# Reading a minibinder's interface with a Knr4/Smi1-like protein

The starting design is a helical minibinder of 65 residues: LRRFPRAPNLSRAERRRWERLFRELVFEFGGDRELARALGLPLAEVHQFFYYDPEAFFRRAEEAA

Its target is a Knr4/Smi1-like domain-containing protein from Stenotrophomonas, possibly a single domain of it: MDNRDRPHTPNFIRSIQSPWLPETGAHTEGLRRLQAHWAEAAIPEDFIELLRWSNGGRCVFPHAYVDLWSIASIIELNDSYQVRRYLGDSLMGIGTDGGSTLIALDLSPSSRGQIVSFDLGDLDISQGKPIAESIAELFCKFDSGQLTSDDLYP

Predicted structure:
Amino acid sequence: MDNRDRPHTPNFIRSIQSPWLPETGAHTEGLRRLQAHWAEAAIPEDFIELLRWSNGGRCVFPHAYVDLWSIASIIELNDSYQVRRYLGDSLMGIGTDGGSTLIALDLSPSSRGQIVSFDLGDLDISQGKPIAESIAELFCKFDSGQLTSDDLYP
Amino acid sequence: LRRFPRAPNLSRAERRRWERLFRELVFEFGGDRELARALGLPLAEVHQFFYYDPEAFFRRAEEAA
């Protein structure tokens, strides 16, 4: 059975062809912890659906690799990388390309859901590169080859 | 304080090669947190070291292996 055939799989995950290595889905308590850590923001529903289906995970796309963090890792690594210090309260790191590229979710009212990439070696709000308008669009772009790992770098 | 030198003038192709090698190294250690532990560096400093001087970073990583 493909992991994509599990109950409650988000539609945008069902549509991708790339192999996904999921984790156990997040429980309500984990989602509450995440929201409490970003209490002044509304986390996009498609990302919540993704976490319910898989609390973190890895995907090998045609020209990219994505390592998405569990809720526990999101909380820990946003602190360890000092994301709030360098990028402010509206950008939440959610994963990497398996190396030095941070994938972040914009929680600001004006750009909510936008995915922005940064270099973990030089976190700088002015250097953020918008790469998708939602996590769902990000996966579609990676799966089709429209977006590659090289497109995440300046 | 000169903990890491400024980023070298890398061509796009050179930067891609270093980034690929870095991803492979992270994979070999099971994650960047595990790599940081092996190098005796804070996690953020691993990425900063690699970013600003990848050649010296890999010399340090080889010594730790």
């Amino acid at each position: 059975m493909d992991n994509r055939d599990r109950p409650h799989t988000p539609n945008f995950i069902r549509s991708i062809q790339s192999p996904w290595l999921p984790e156990t889905g997040a429980h309500t308590e984990g989602l509450r912890r995440l929201q409490a850590h970003w209490a002044e923001a509304a986390i996009p529903e498609d990302f919540i659906e993704l976490l319910r289906w898989s609390n973190g995970g890895r995907c090998v796309f045609p020209h990219a690799y994505v390592d998405l963090w569990s809720i526990a890792s999101i909380i820990e690594l946003n602190d360890s990388y000092q994301v709030r210090r360098y990028l402010g309260d509206s950008l939440m790191g959610i994963g990497t390309d398996g190396g030095s590229t941070l994938i972040a979710l914009d929680l600001s009212p004006s750009s909510r859901g936008q995915i922005v990439s940064f270099d973990l070696g030089d976190l700088d709000i002015s250097q953020g590169k918008p790469i998708a308008e939602s996590i769902a669009e990000l996966f579609c772009k990676f799966d089709s080859g429209q977006l590659t790992s090289d497109d995440l770098y300046p | 304080l000169r903990r890491f030198p400024r980023a070298p003038n890398l061509s796009r192709a050179e930067r891609r090669r270093w980034e690929r090698l870095f991803r492979e190294l992270v994979f070999e250690f099971g994650g960047d947190r595990e790599l940081a532990r092996a190098l005796g560096l804070p996690l953020a400093e691993v990425h900063q070291f690699f970013y600003y001087d990848p050649e010296a970073f890999f010399r340090r990583a080889e010594e730790a292996a």

The binder's first helix lies along target Asp97, Gly99 and Ser100 and reaches Asp150 and Tyr153. Its second helix meets target Glu76, Leu77 and Tyr81, while its third rests against target Tyr81, Ser100 and the stretch from Asp119 to Asp122.

All structures and binding effects here are computed, not measured. Each trial mutates the best binder so far, called the template.

## Around the target's glycine-containing loops

Trial 1. What happens if we change Phe22 to Asn in helix 1 and Arg33 to Lys in helix 2?

Prediction: The variant scores far below the template, and its pose is too uncertain to read. Phe22 had rested on target Gly99 and Ser100, while Arg33 formed a salt bridge with target Glu76. Lysine keeps the charge, but asparagine cannot replace a broad ring, so position 22 is the likelier, though unproven, cause.

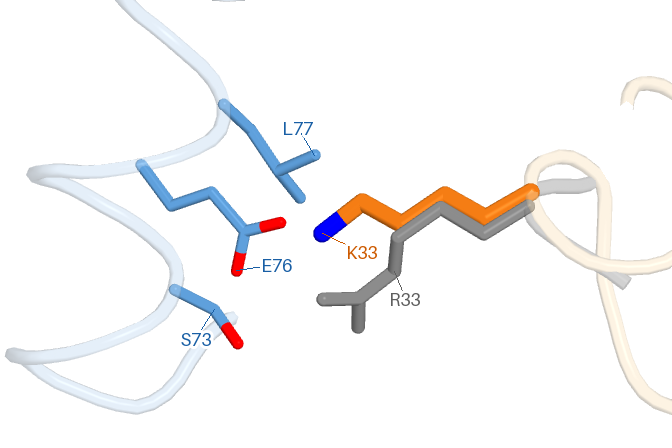
Arg33 to Lys, overlaid on the template's pose, with the old side chain gray, the new one orange, and target Ser73, Glu76 and Leu77 blue. Each close-up shows one of several predicted models, with close polar atoms joined by dashes; the description keeps to bonds found in a majority of the models.

Trial 2. What about Arg23 to Asn in helix 1, with Gln48 to Arg and Tyr52 to His in helix 3?

Prediction: Predicted affinity falls sharply, and no reliable complex emerges. Arg23 had paired with target Asp97, a salt bridge that neutral asparagine cannot make. Gln48 lay against target Gly121, which Tyr52 only grazed, and either of their mutations may add to the loss.

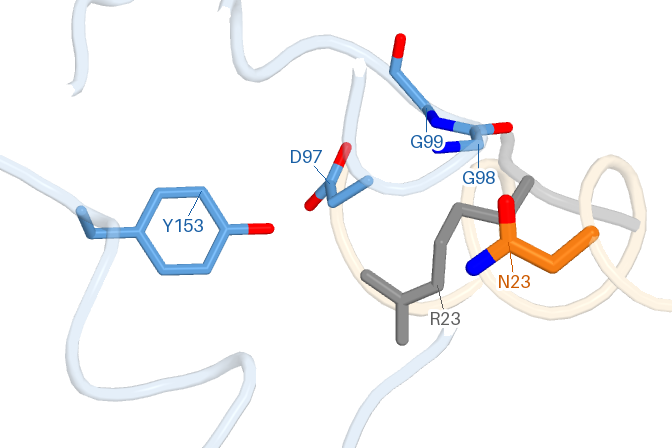
Arg23 to Asn, with target Asp97, Gly98, Gly99 and Tyr153.

Trial 3. How does the binder respond to Asp32 to Ser in helix 2 and Tyr51 to Arg in helix 3?

Prediction: The pair is expected to enhance affinity, and both mutations enter the template. Where Tyr51 simply leaned on the target's acidic stretch, Arg51 forms salt bridges with its Asp119 and Asp122. Ser32 gives up a hydrogen bond to target Tyr81 but also removes a negative charge. Both changes plausibly suit an acidic surface.

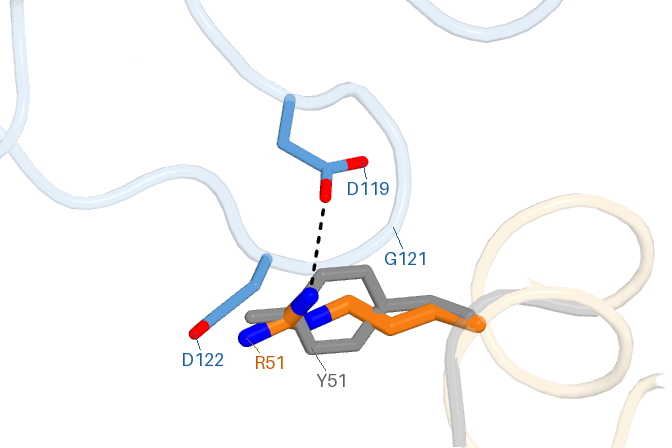
Tyr51 to Arg, with target Asp119, Gly121 and Asp122.

Trial 4. What follows from Arg23 to Ala, Phe50 to Ala and Tyr52 to His?

Prediction: Predicted binding is much weaker, with no trustworthy pose. Alanine can reproduce neither Arg23's salt bridge to target Asp97 nor the ring that Phe50, in helix 3, sets against target Ser100. Tyr52 made little contact, but the three effects cannot be separated.

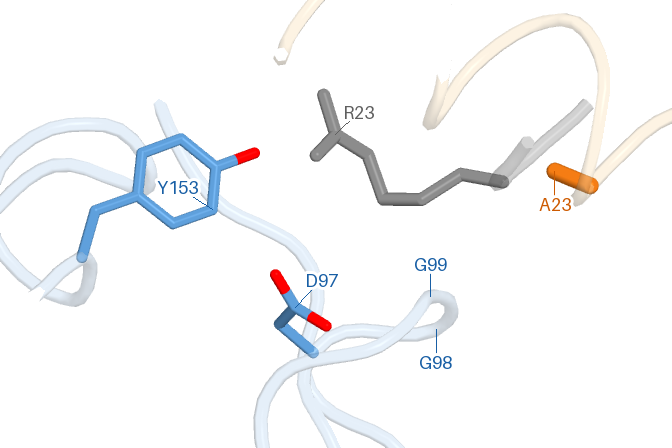
Arg23 to Ala, with target Asp97, Gly98, Gly99 and Tyr153.

Trial 5. Within helix 1, what do Arg16 to Ala and Phe22 to His do?

Prediction: They are predicted to be very harmful, and the binder cannot be placed with confidence. Alanine removes the charge that paired Arg16 with target Asp150. Histidine keeps a ring at position 22, but a smaller, more polar one that may cover target Gly99 and Ser100 less well.

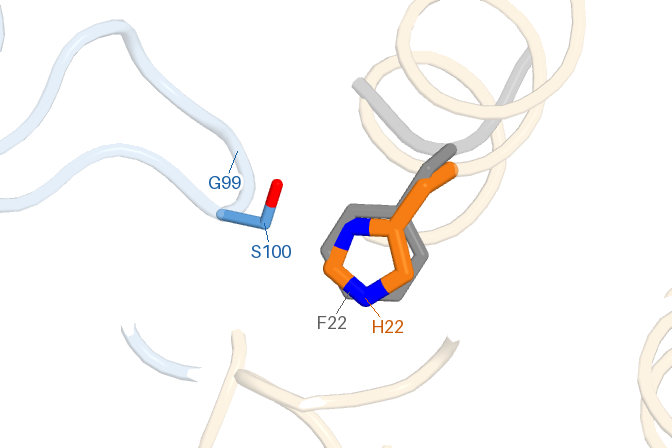
Phe22 to His, overlaid on the template's pose, with target Gly99 and Ser100.

## The flanks near target Tyr81 and Tyr153

Trial 6. What should we expect from Ala44 to Leu in helix 3 and Arg60 to Leu in helix 4?

Prediction: Predicted affinity rises, and both mutations are carried forward. Ala44 scarcely reached target Ser80 and Tyr81, whereas the longer leucine settles against target Gln82, although binder Arg51 loses its packing with target Asp122. Position 60 has no lasting target contact before or after, so the added reach at 44 is the simpler inference.

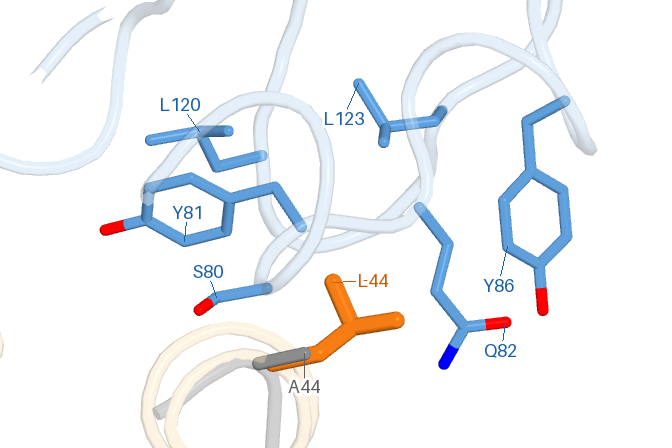
Ala44 to Leu, with target residues including Ser80, Tyr81 and Gln82.

Trial 7. Where do Arg16 to Phe, Glu19 to Ala and Gln48 to Asp take us?

Prediction: This design scores far below the template and has no dependable pose. Phenylalanine cannot keep the salt bridge to target Asp150, and alanine shortens a helix 1 side chain that touched target Tyr153. Asp48 would bring negative charge toward the acidic surroundings of target Gly121. Any of these could contribute.

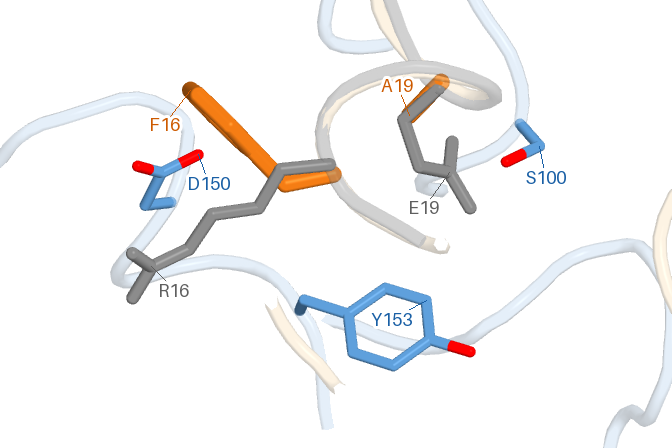
Arg16 to Phe and Glu19 to Ala, overlaid on the template's pose, with target Ser100, Asp150 and Tyr153.

Trial 8. What if one side chain grows and another shrinks, with Arg33 to Trp and Leu43 to Ala?

Prediction: The pair is expected to reduce affinity. Arg33 had a hydrogen bond to target Ser73, a salt bridge to Glu76 and contact with Leu77, and tryptophan keeps none of them. Ala43, in helix 3, still meets target Tyr81, presumably with less nonpolar surface than leucine.

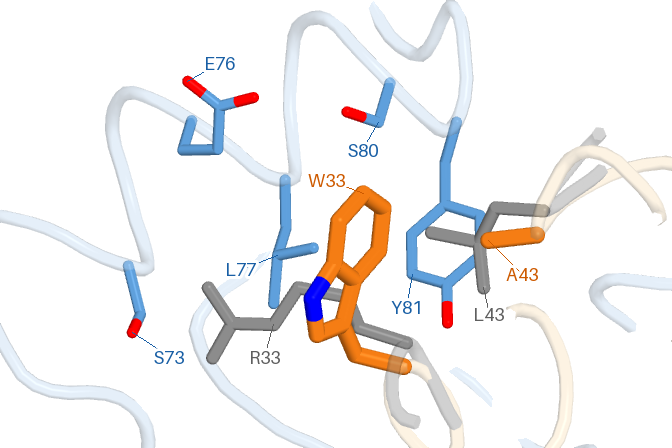
Arg33 to Trp and Leu43 to Ala, with target Ser73, Glu76, Leu77, Ser80 and Tyr81.

Trial 9. How do Phe22 to Ser and Arg51 to Ala fare?

Prediction: Predicted affinity drops steeply, and the binder's placement becomes uncertain. The ring over target Gly99 and Ser100 disappears along with the charge that paired with target Asp119. Helices 1 and 3 probably each lose a foothold.

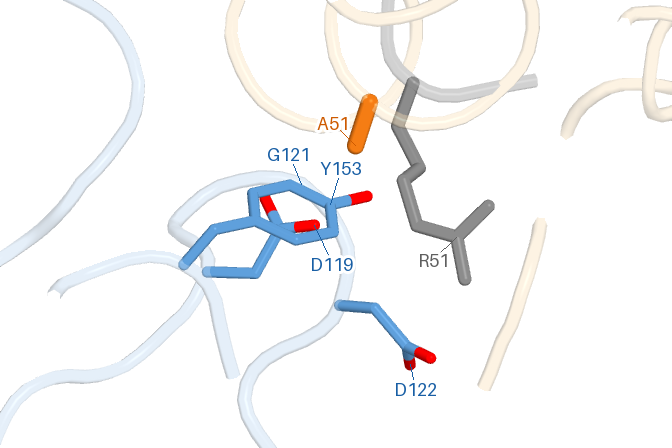
Arg51 to Ala, overlaid on the template's pose, with target Asp119, Gly121, Asp122 and Tyr153.

Trial 10. What comes of Arg15 to Lys and Glu19 to His, both in helix 1?

Prediction: The pair is predicted to be harmless but no real improvement, so the template stays. Both original residues touched target Tyr153. His19 maintains that contact while Lys15 lets go, suggesting some tolerance at this edge.

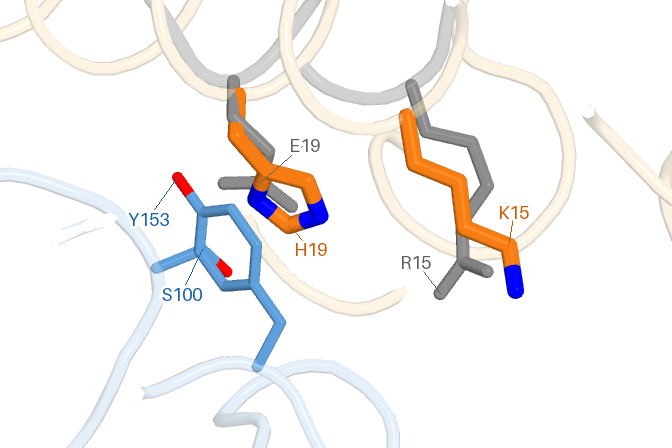
Glu19 to His and Arg15 to Lys, with target Ser100 and Tyr153.

## The surface around target Ser100

Trial 11. What happens when Phe22 to Lys accompanies Arg51 to Tyr, the starting residue there?

Prediction: Predicted binding is far weaker. Lys22 hydrogen-bonds to target Ser100, and Tyr51 to that residue's backbone, but the salt bridge to target Asp119 is gone and the binder shifts. Binder Arg23 loses its packing with target Asp97, Arg33 its bond to target Ser73, and Leu44 its contact with target Gln82. New hydrogen bonds apparently do not repay the wider disruption.

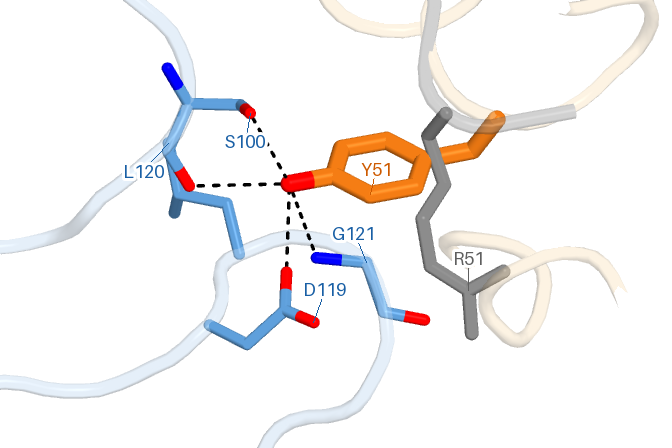
Arg51 to Tyr, with the old binder overlaid on the new pose, beside target Ser100, Asp119, Leu120 and Gly121.

Trial 12. What do we get from Arg33 to Ser and, in helix 3, His47 to Gly?

Prediction: The combination is expected to reduce affinity greatly, and it yields no credible pose. His47 had nestled among target Tyr81, Ser100 and Leu120, hydrogen-bonding to the tyrosine. Glycine would vacate that space and may loosen the helix, while Ser33 cannot form a salt bridge with target Glu76.

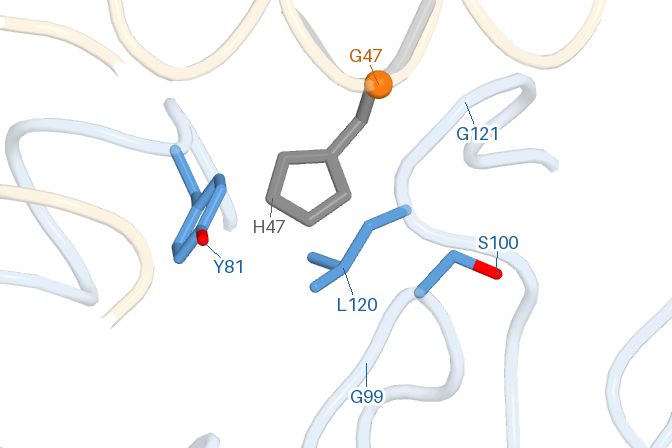
His47 to Gly, overlaid on the template's pose, with target residues including Tyr81, Ser100 and Leu120.

Trial 13. How does Arg23 to Asn behave alongside Ser32 to Pro?

Prediction: The variant scores below the template. Asn23 only brushes the target loop where arginine paired with Asp97. Pro32, like serine, hardly meets the target, though it constrains the backbone. Binder Leu44 gains contact with target Tyr86, while Phe50 leaves target Ser100. The missing salt bridge is a plausible contributor.

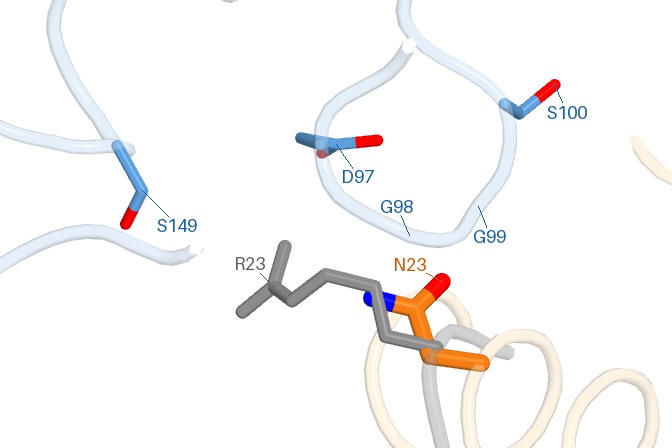
Arg23 to Asn, with target Asp97 through Ser100 and Ser149.

Trial 14. What is the effect of Arg33 to Val with His47 to Phe?

Prediction: Predicted affinity falls. Phe47 sits among the same target residues as histidine but cannot hydrogen-bond to target Tyr81. Val33 loses the polar links to target Ser73 and Glu76. Binder Arg23 and Arg51 gain some packing, but Leu44 parts from target Gln82. Filling the space at 47 may not be enough, though the valine clouds that reading.

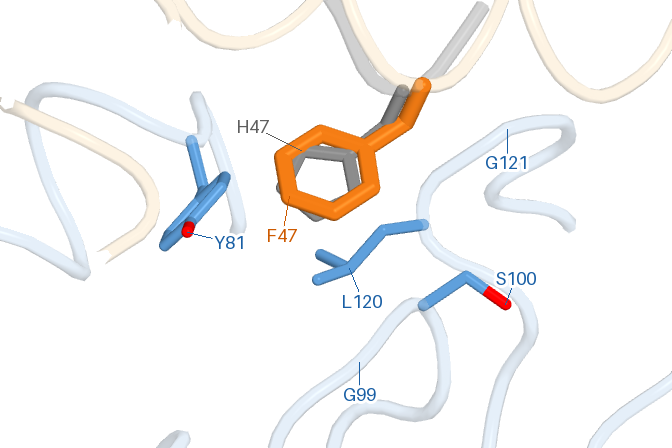
His47 to Phe, with target residues including Tyr81, Ser100 and Leu120.

## The acidic patch at target Asp119

Trial 15. What results from Glu19 to Arg, Arg33 to Glu and, in a binder loop, Asp53 to Asn?

Prediction: Predicted binding is stronger, and all three mutations join the template. Arg19 keeps contact with target Tyr153 and adds a salt bridge to Asp119 and a hydrogen bond to Thr101 of the target. Binder Arg12 now reaches target Tyr153, and Arg23 reaches target Gly99. Position 53 still has no steady contact.

Glu33 touches target Leu77, as arginine did, but sits near the like charge of target Glu76. The gains around position 19 probably outweigh that repulsion, so being carried forward does not show that Glu33 helps.

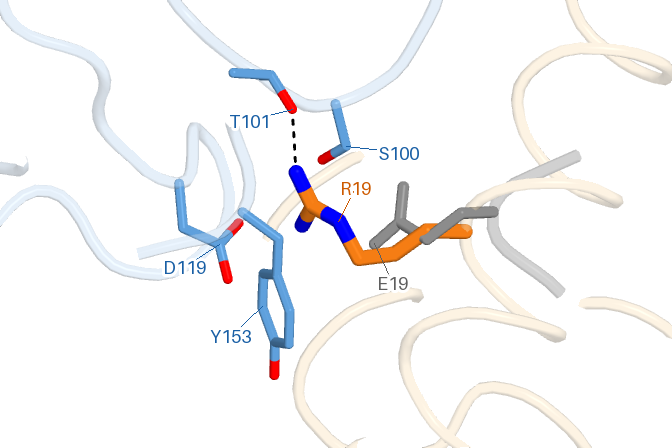
Glu19 to Arg, with target Ser100, Thr101, Asp119 and Tyr153.

Trial 16. What about Arg15 to Glu, Arg23 to Tyr and Arg51 to Glu?

Prediction: Together they are predicted to be severely harmful, leaving the pose unresolved. These arginines had met target Tyr153, Asp97 and Asp119 respectively, the latter two through salt bridges. Removing them while adding acids probably turns attraction into repulsion.

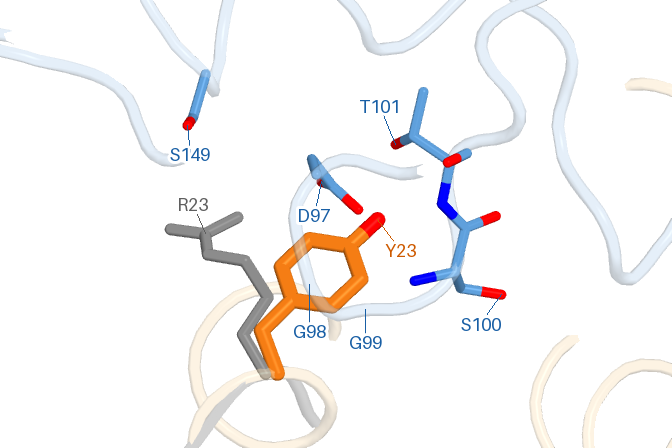
Arg23 to Tyr, overlaid on the template's pose, with target Asp97 through Thr101 and Ser149.

Trial 17. How do Arg20 to His, in helix 1, and Arg51 to Met compare with the template?

Prediction: The variant scores below it. Arg20 only skimmed target Asp150, and histidine makes no lasting contact. Met51 lies against target Gly121 and Asp122 but has no charge to offer target Asp119, a likely cost. Binder Arg16 gains a salt bridge to target Asp150, yet Arg12 and Arg23 lose packing and His47 loses a hydrogen bond to target Ser100.

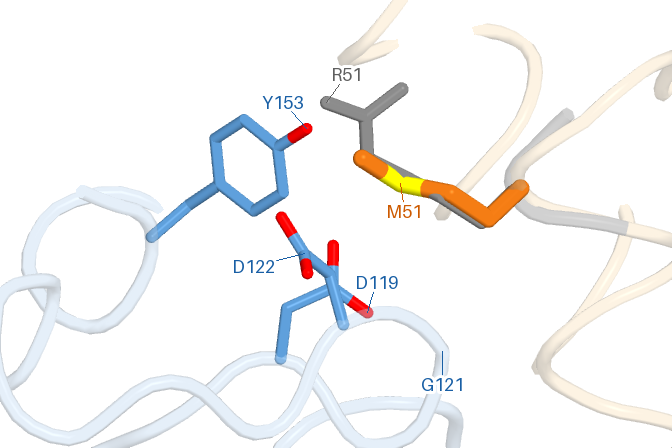
Arg51 to Met, with target Asp119, Gly121, Asp122 and Tyr153.

## The whole interface

The best design comes from trial 15 and carries Glu19 to Arg, Asp32 to Ser, Arg33 to Glu, Ala44 to Leu, Tyr51 to Arg, Asp53 to Asn and Arg60 to Leu. It scores far above the start, with a confidently predicted interface.

Its sequence is: LRRFPRAPNLSRAERRRWRRLFRELVFEFGGSEELARALGLPLLEVHQFFRYNPEAFFRLAEEAA

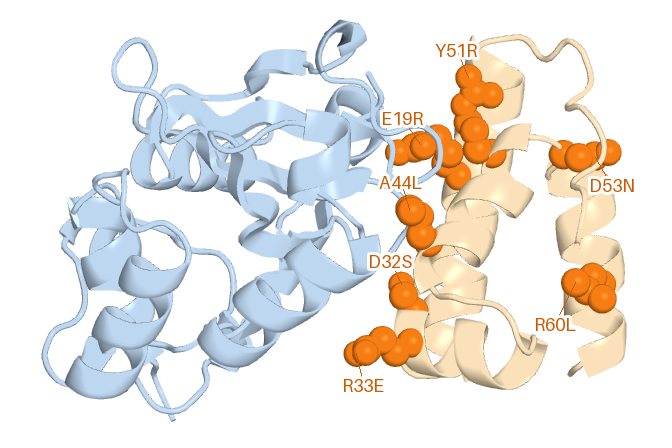
The final complex, with the target pale blue, the binder pale orange and the side chains that differ from the start as orange spheres.

What, then, does this target want? Since the mutations always came in groups, each preference is an inference. The predictions favor long, positive side chains facing the target's aspartates: binder Arg19 and Arg51 at target Asp119, Arg23 at target Asp97, and Arg16 near target Asp150.

At the center they favor rings. Binder Phe22 covers target Gly99 and Ser100, Phe50 also rests on that serine, and His47 combines a close fit with hydrogen bonds to target Tyr81 and Ser100. Alongside them, leucines at binder positions 43 and 44 supply nonpolar bulk around target Tyr81 and Gln82, and neutral Gln48 lies against target Gly121.

Binder position 15 appears to tolerate lysine. Position 33 is ambiguous, as most replacements of its arginine came in poorer designs, yet the best has glutamate. The predictions argue against small or polar replacements for binder Phe22, stripping His47 of its ring or its hydrogen bonding, and exchanging the arginines that face the target's aspartates for neutral or acidic residues.